Coenzyme PQQ synthesis protein D (PqqD) from Cyanophyceae poses a problem of mixed chemistry. Its site combines a strand edge whose backbone can take hydrogen bonds, a spread of leucines and aromatic rings, and scattered acidic side chains. A binder has to cover the greasy parts without leaving the polar groups short of partners.

The target sequence is: MTLQIALNQKVSLSANVLTQDLAGESVLLNLQSEEYFSQNEVGTKIFFVLTESDSIQTAYDTLLKEYEVEPEKLKQDLLKFIDKLVKAGLVEITGS

The starting design, a minibinder of 87 residues, is: SNSNEYDPENALIEHSKKGSGRSLYFHFERMLRKKMGDTVIITLSEDENGRYTISITAPKKYSADVEALAAFGKIIDPELTINLKFQ

Structure prediction before any mutation:
Amino acid sequence: MTLQIALNQKVSLSANVLTQDLAGESVLLNLQSEEYFSQNEVGTKIFFVLTESDSIQTAYDTLLKEYEVEPEKLKQDLLKFIDKLVKAGLVEITGS
Amino acid sequence: SNSNEYDPENALIEHSKKGSGRSLYFHFERMLRKKMGDTVIITLSEDENGRYTISITAPKKYSADVEALAAFGKIIDPELTINLKFQ
Repeated sequence: MTLQIALNQKVSLSANVLTQDLAGESVLLNLQSEEYFSQNEVGTKIFFVLTESDSIQTAYDTLLKEYEVEPEKLKQDLLKFIDKLVKAGLVEITGS
Repeated sequence: SNSNEYDPENALIEHSKKGSGRSLYFHFERMLRKKMGDTVIITLSEDENGRYTISITAPKKYSADVEALAAFGKIIDPELTINLKFQ
């Protein structure tokens, strides 16, 4: 799926997803697809910053402060990660 | 270990569909060992019908963490048996 994602959009946890975290990692269950996923520490951090932020731009700004990574690489990695989350049915993109 | 480095390559991993005790064992083992080190013992067994049992022995101080993870595992795979022992 090719996403055209605007940075002013918001990423929200899908209604049919359960999560559990321990030691900075997490497990997620998509109740609709019945598939489950794991996230390492980086994925868990990005996921929660995304879903707790008012916009993708805000999440990006937060993550840029927390990781030693080139800004354009972080943006590309973040957009790619959002695409994976949407394809897995774990999040929805809303707003503009 | 030093897994806190920025590593987006394995940020999200899809596992087998619901009902896989072997996949849950490996994931739980990683999370539990990261939290509790060598103080946790986790084992996987399989009976002749192919049904899995995960057994976890952990310090009492971590009982809430272990119980929450076990409950989540039962939601993922209702046919999985999870035995807990705290000491």

Every structure and outcome here comes from computer prediction, with nothing measured at the bench. In the starting model, the binder's first strand pairs with the target strand around Y36 and S38, while its two helices lie across the neighboring sheet. Each round makes one swap in the baseline, meaning the best design so far.

What happens with A68->I, in the binder's second helix, where alanine only grazes target Q20?

Predicted affinity stays about level, and the starting design remains the baseline. Isoleucine does rest against Q20, but binder A11 loses its backbone hydrogen bond to target N40. The added contact may be worth little, or the two changes may cancel.

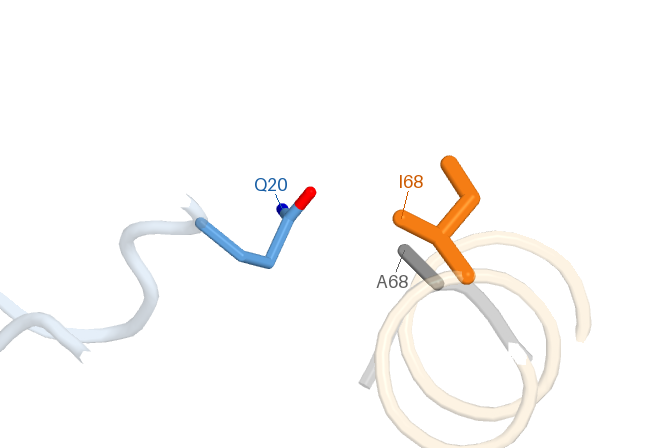
A68->I beside target Q20, with the old side chain in gray, the new one in orange and the target in blue. Dashes in these pictures mark polar contacts in a single prediction; some don't hold up in repeat predictions, and the text doesn't count them.

Binder S16, on the first strand, lightly brushes target Y36. How does S16->F fare?

There is no real change in predicted affinity, so serine stays. The ring lies against target E35, and a few contacts form elsewhere while binder I75 leaves target L18. An acidic side chain is probably an unrewarding partner for phenylalanine.

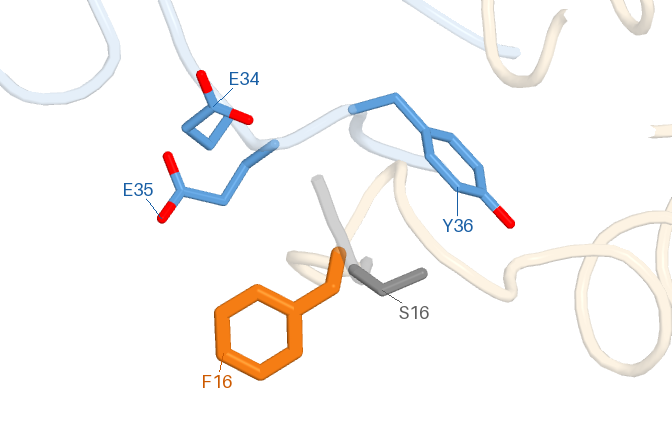
S16->F with target E34, E35 and Y36.

In the loop after that strand, binder K17 makes only glancing contact with target E34 and E35. What does K17->R do?

Predicted affinity rises, and this variant becomes the baseline. Arginine lies along target L29, E34, E35 and Y36. Its side chain hydrogen-bonds to the backbone of target S33, and its own backbone pairs with that of E34. Since lysine is also positive, charge alone is an unlikely explanation. The flat guanidinium group, with its longer reach and spread of hydrogen-bond donors, seems to fit this turn of the target better.

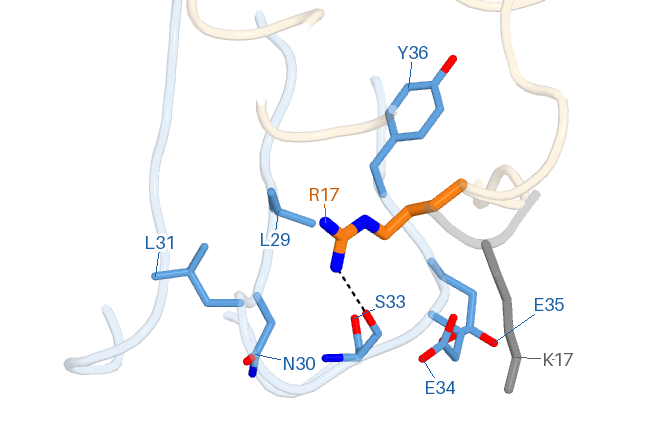
K17->R with the target stretch that includes L29, S33, E34, E35 and Y36.

Binder R30, in the first helix, leans on target E25 and forms a salt bridge with it. What follows from R30->N?

The design holds about the same predicted affinity, and the baseline keeps R30. Asparagine hardly reaches E25, and the salt bridge is gone. That ion pair may add little because water competes for it, or because binder K34 also pairs with E25.

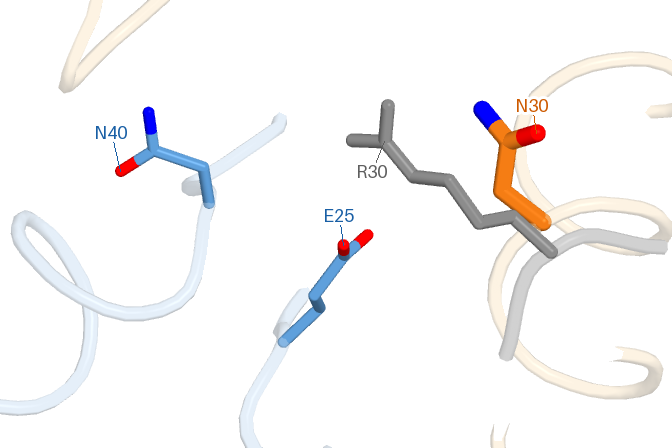
R30->N with target E25 and N40.

One helical turn along, binder K34 touches target A23 and E25 and makes salt bridges to E25 and E41. How does the design respond to K34->N?

Predicted affinity is essentially unchanged, and the swap is set aside. Asparagine replaces the salt bridges with a hydrogen bond to E25, while binder N10, A11 and L12 pick up contacts elsewhere. The charge at position 34 appears dispensable, at least with R30 present.

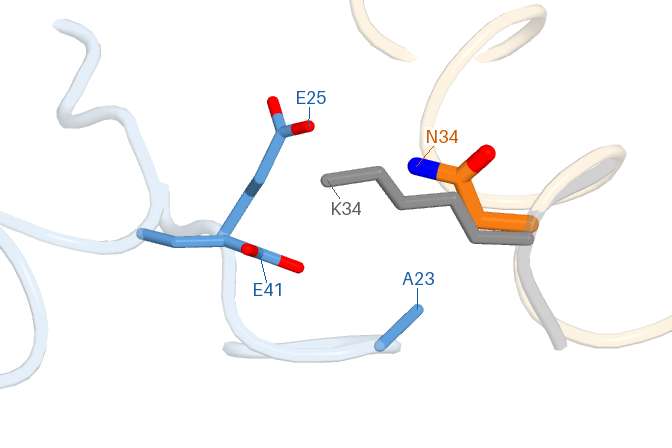
K34->N with target A23, E25 and E41.

Back in the second helix, binder A68 still just skims target Q20. What comes of A68->M?

The swap leaves predicted affinity about where it was, so alanine is retained. Methionine settles against Q20, as isoleucine did. With neither a branched nor a flexible side chain making a difference, extra hydrophobic contact with this polar glutamine seems to earn little.

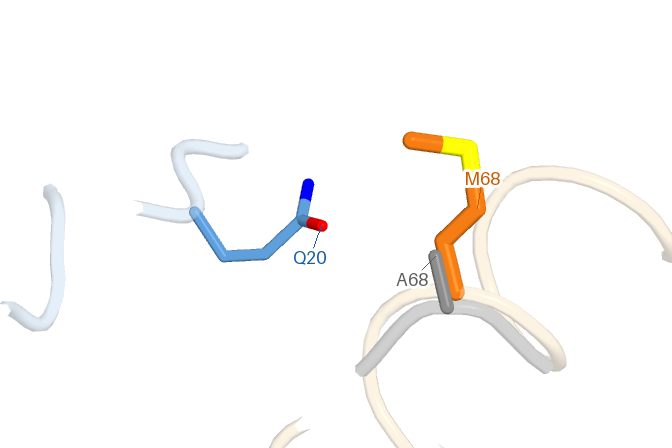
A68->M beside target Q20.

What is the effect of K34->L, which puts a hydrophobic side chain where the binder's lysine touches target A23 and pairs with E25 and E41?

Predicted affinity holds steady, and K34 stays in the baseline. Leucine keeps contact with A23 and E25 but can form no salt bridge. Charged, neutral polar and hydrophobic residues all fare alike here, which suggests a permissive position.

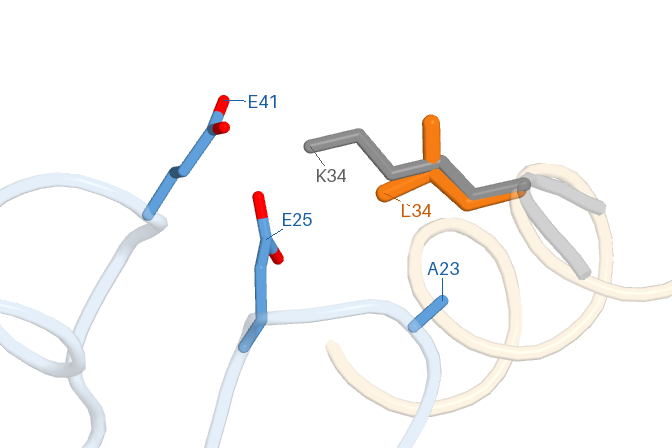
K34->L with target A23, E25 and E41.

In the binder's N-terminal loop, N4 has faint contact with target E41 and V42. Does N4->V shift the prediction?

No appreciable change in predicted affinity results, and valine is not carried forward. It rests on E41, while contacts made by binder E9, A11 and L12 reshuffle. A small hydrophobic group against a glutamate probably buries too little greasy surface to count.

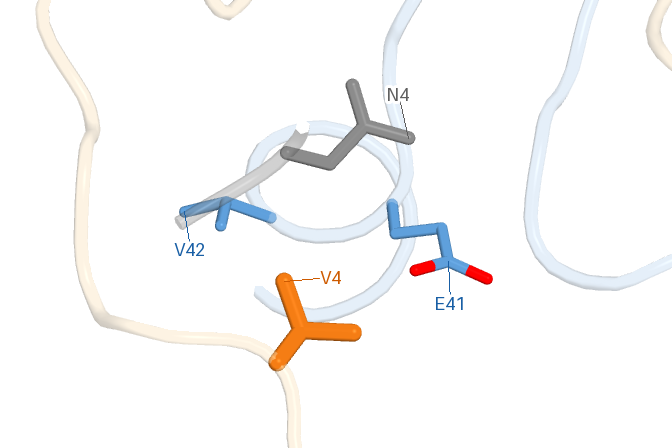
N4->V with target E41 and V42, the old binder laid onto the new pose.

Binder L24, in the first helix, sits against target Y36 and hydrogen-bonds to it through its own backbone. How does L24->K turn out?

Predicted affinity falls, so the baseline keeps leucine. Lysine scarcely meets Y36, and the backbone hydrogen bond disappears. The bonds from binder R17 to target S33 and from binder E9 to target K84 go too, although some hydrophobic contacts appear elsewhere. The tyrosine ring likely needs a nonpolar neighbor here, and a charged group that prefers water covers it poorly.

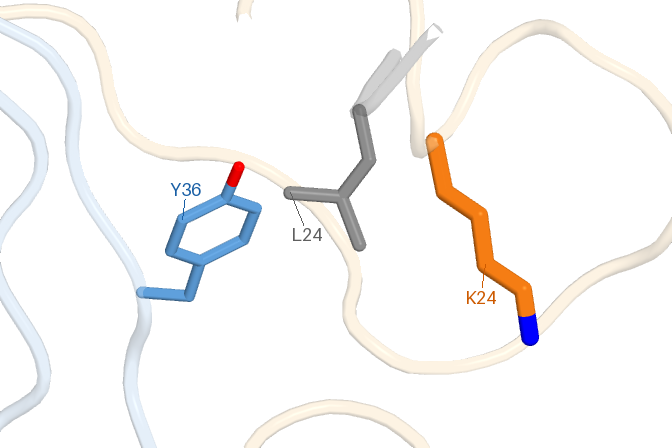
L24->K beside target Y36.

Binder R17 contacts target L29, E34, E35 and Y36, with hydrogen bonds to the backbones of S33 and E34. What does R17->H bring?

Predicted affinity falls sharply, and R17 stays. Histidine keeps no stable contact with the target. Binder E14 also parts from target E35, and binder L24 loses its hydrogen bond to Y36. The short, mostly neutral ring probably cannot span the distance that arginine does.

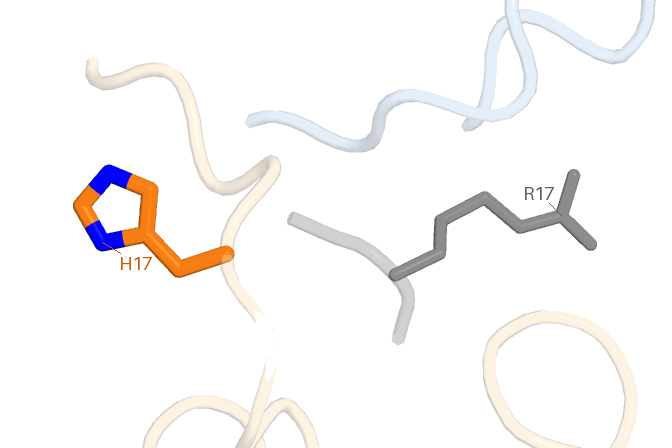
R17->H, with the old binder laid onto the new pose and no target residue near enough to draw.

Just before the first strand, binder N10 lies at the fringe of target N40. What happens with N10->S?

The two versions are about equal in predicted affinity, and the baseline is unchanged. Serine is just as marginal a neighbor for N40. The hydrogen bond that position 10 makes to N40 in some models uses the binder's backbone, which may explain why either small polar side chain serves.

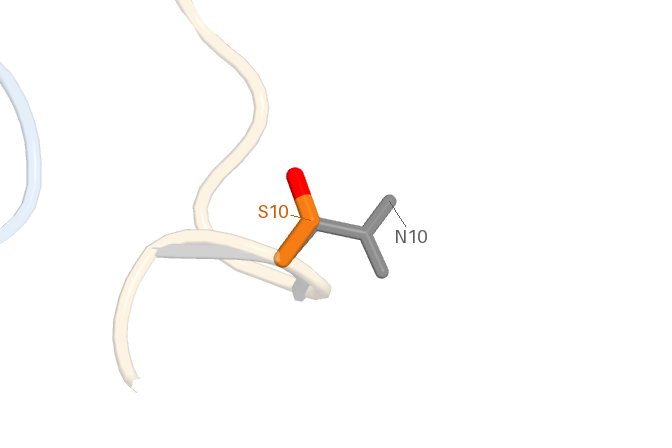
N10->S, with no target residue near enough to draw.

How does the design fare with R17->W, which sets a large aromatic ring where the binder's arginine meets target L29 and the stretch from S33 to Y36?

The result is a large fall in predicted affinity, and arginine is kept. Tryptophan merely brushes Y36, and the hydrogen bonds to S33 and E34 are lost. Although it is flat and carries a donor, its rigid bulk apparently cannot follow the path of a slender arginine.

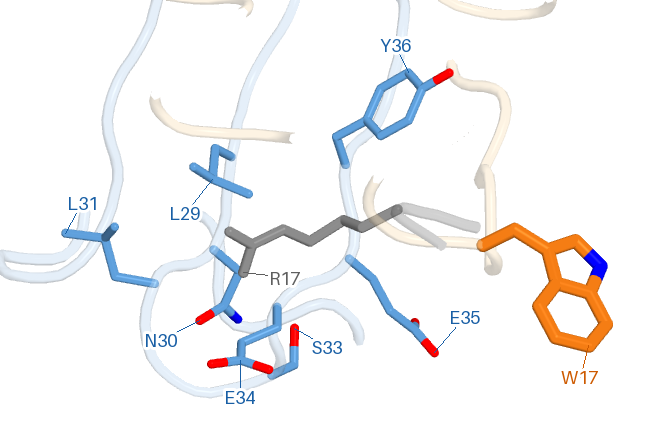
R17->W with target residues including L29, S33, E34, E35 and Y36.

What about R17->L, an aliphatic replacement for the same binder arginine, with its contacts on target L29 and S33 through Y36?

Predicted affinity falls steeply, leaving R17 in the baseline. Leucine still touches E34 and Y36, but it gives up L29, E35 and the hydrogen bonds. Taken with lysine, histidine and tryptophan, this suggests that the position needs reach, shape and hydrogen bonding together, perhaps helped by positive charge beside the glutamates.

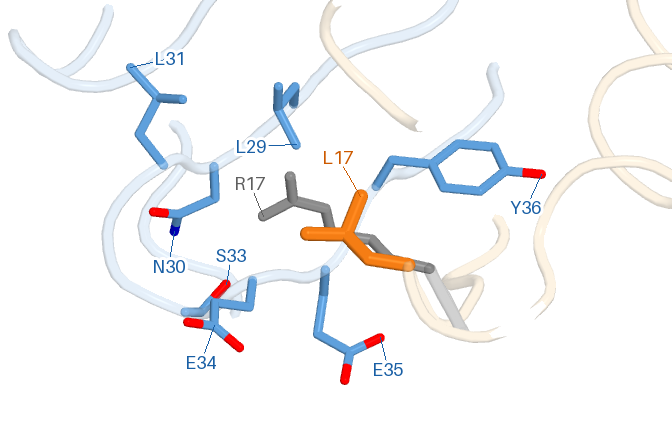
R17->L with target residues including L29, S33, E34, E35 and Y36.

Binder Y6, in the N-terminal loop, nestles against target Y67, V69 and L74 and hydrogen-bonds to D77. Where does Y6->I lead?

Predicted affinity comes out much the same, and tyrosine is retained. Isoleucine loses the hydrogen bond and takes a different seat, against target I46, L74, D77 and L78. Binder E5 and P8 gain contacts along the target helix that carries D77. The loop seems able to trade one arrangement for another of similar worth.

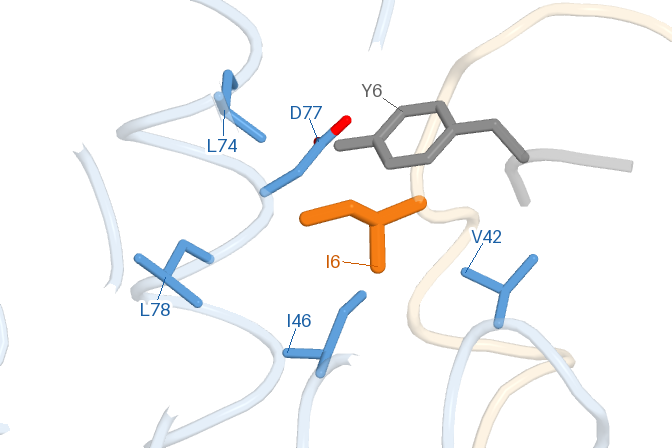
Y6->I with target V42, I46, L74, D77 and L78, the old binder laid onto the new pose.

In the same loop, binder P8 rests on target D77. What does P8->A change?

It makes little difference to predicted affinity, so proline stays. Alanine touches D77 too, while neighboring binder residues exchange a few contacts. The rigid proline ring does not appear necessary for holding this loop against the target.

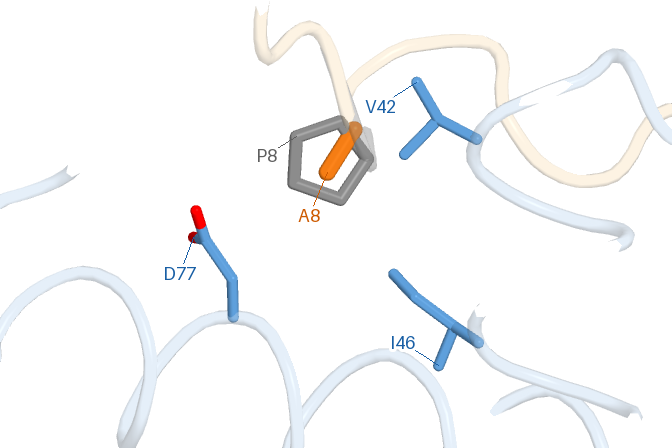
P8->A with target V42, I46 and D77.

Early in the first helix, binder S20 is only just in touch with target Y36. How does S20->A fare?

This round sees predicted affinity rise, and A20 joins R17 in the baseline. Alanine's contact with Y36 is still marginal, and the new packing is elsewhere, between binder L69 and target L22. The local contacts do not explain the result. Alanine favors helices more than serine does, so it may steady this part of the binder.

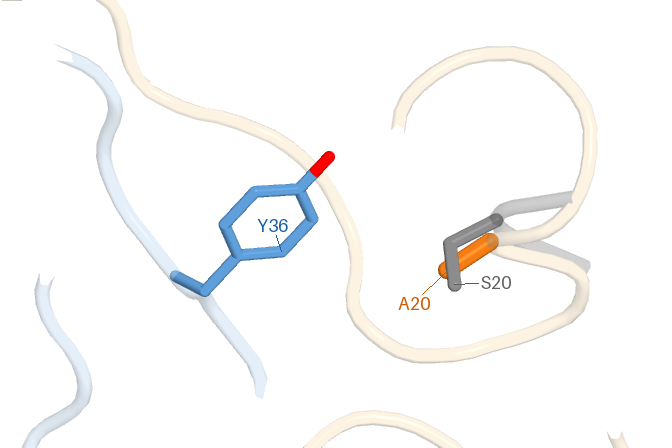
S20->A beside target Y36.

Further along that helix, binder H27 lies against target Y36 and S38 and hydrogen-bonds to S38. What results from H27->I?

Predicted affinity rises, and I27 is carried forward into the baseline. Isoleucine keeps both neighbors without the hydrogen bond, and contacts are gained between binder M31 and target V27 and between binder K34 and target E25. A nonpolar side chain beside Y36 may seat the helix more snugly. The lost bond may cost little because binder H15 also offers S38 a partner.

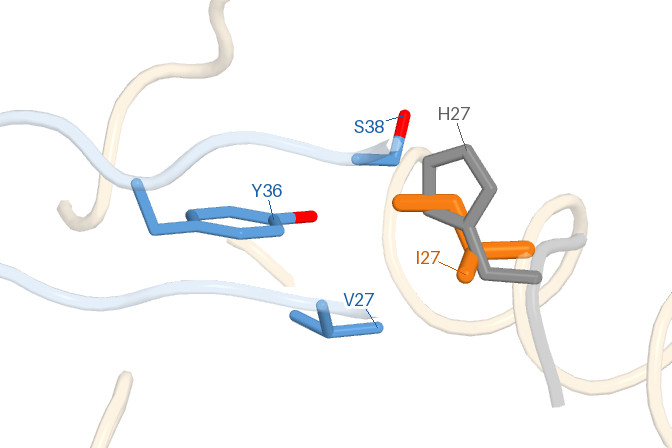
H27->I with target V27, Y36 and S38.

On the first strand, binder I13 pairs backbone to backbone with target S38. What is the effect of I13->W?

Predicted affinity hardly moves, and the baseline keeps isoleucine. Tryptophan makes the same backbone hydrogen bond and adds no contact. This position probably contributes through its main chain, with the side chain directed away from the target.

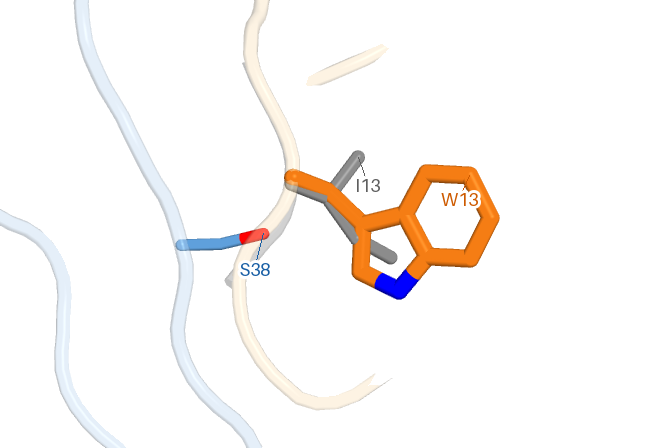
I13->W beside target S38.

The best design of the series carries K17->R, S20->A and H27->I, and its predicted affinity is far above that of the start. Its sequence is: SNSNEYDPENALIEHSRKGAGRSLYFIFERMLRKKMGDTVIITLSEDENGRYTISITAPKKYSADVEALAAFGKIIDPELTINLKFQ

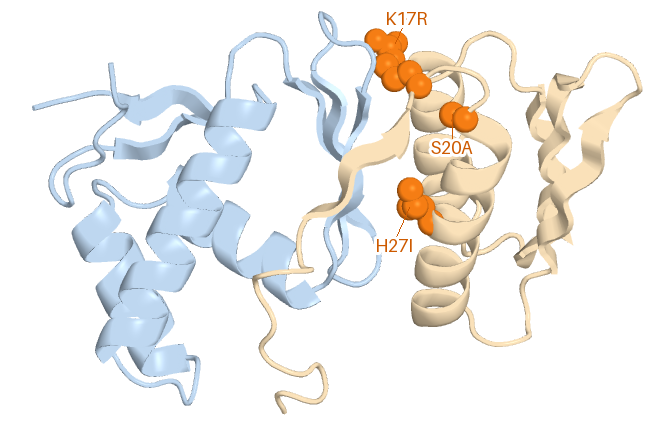
The whole final complex, with the target in pale blue, the binder in pale orange and the side chains that differ from the start as orange spheres.

What, then, does PqqD want from a binder? The predictions favor a close fit around target Y36 and the turn that precedes it. The clearest preference is for arginine at binder position 17, lying across target L29 and E34 through Y36 and bonding to the backbone of S33. On the first helix they favor nonpolar side chains near Y36: a small alanine at 20, leucine at 24 and isoleucine at 27.

The modelled interface also rests on backbone pairing from binder A11, I13 and H15 to target N40, S38 and Y36. Binder L12 covers target F37, F81 and L85, and binder F72 spreads over the sheet around target L18 and V27. Neither L12 nor F72 is varied, so the case for hydrophobic side chains there comes from contacts alone.

The predictions argue against histidine, tryptophan or leucine at binder position 17, rank lysine below arginine there, and disfavor lysine at 24. They are indifferent to the single swaps tried at 4, 6, 8, 10, 13, 16, 30, 34 and 68. Neither keeping an individual salt bridge to target E25 or E41 nor adding greasy bulk against target Q20, E35 or E41 shows a clear predicted benefit, so the side chains surrounding Y36 deserve attention first.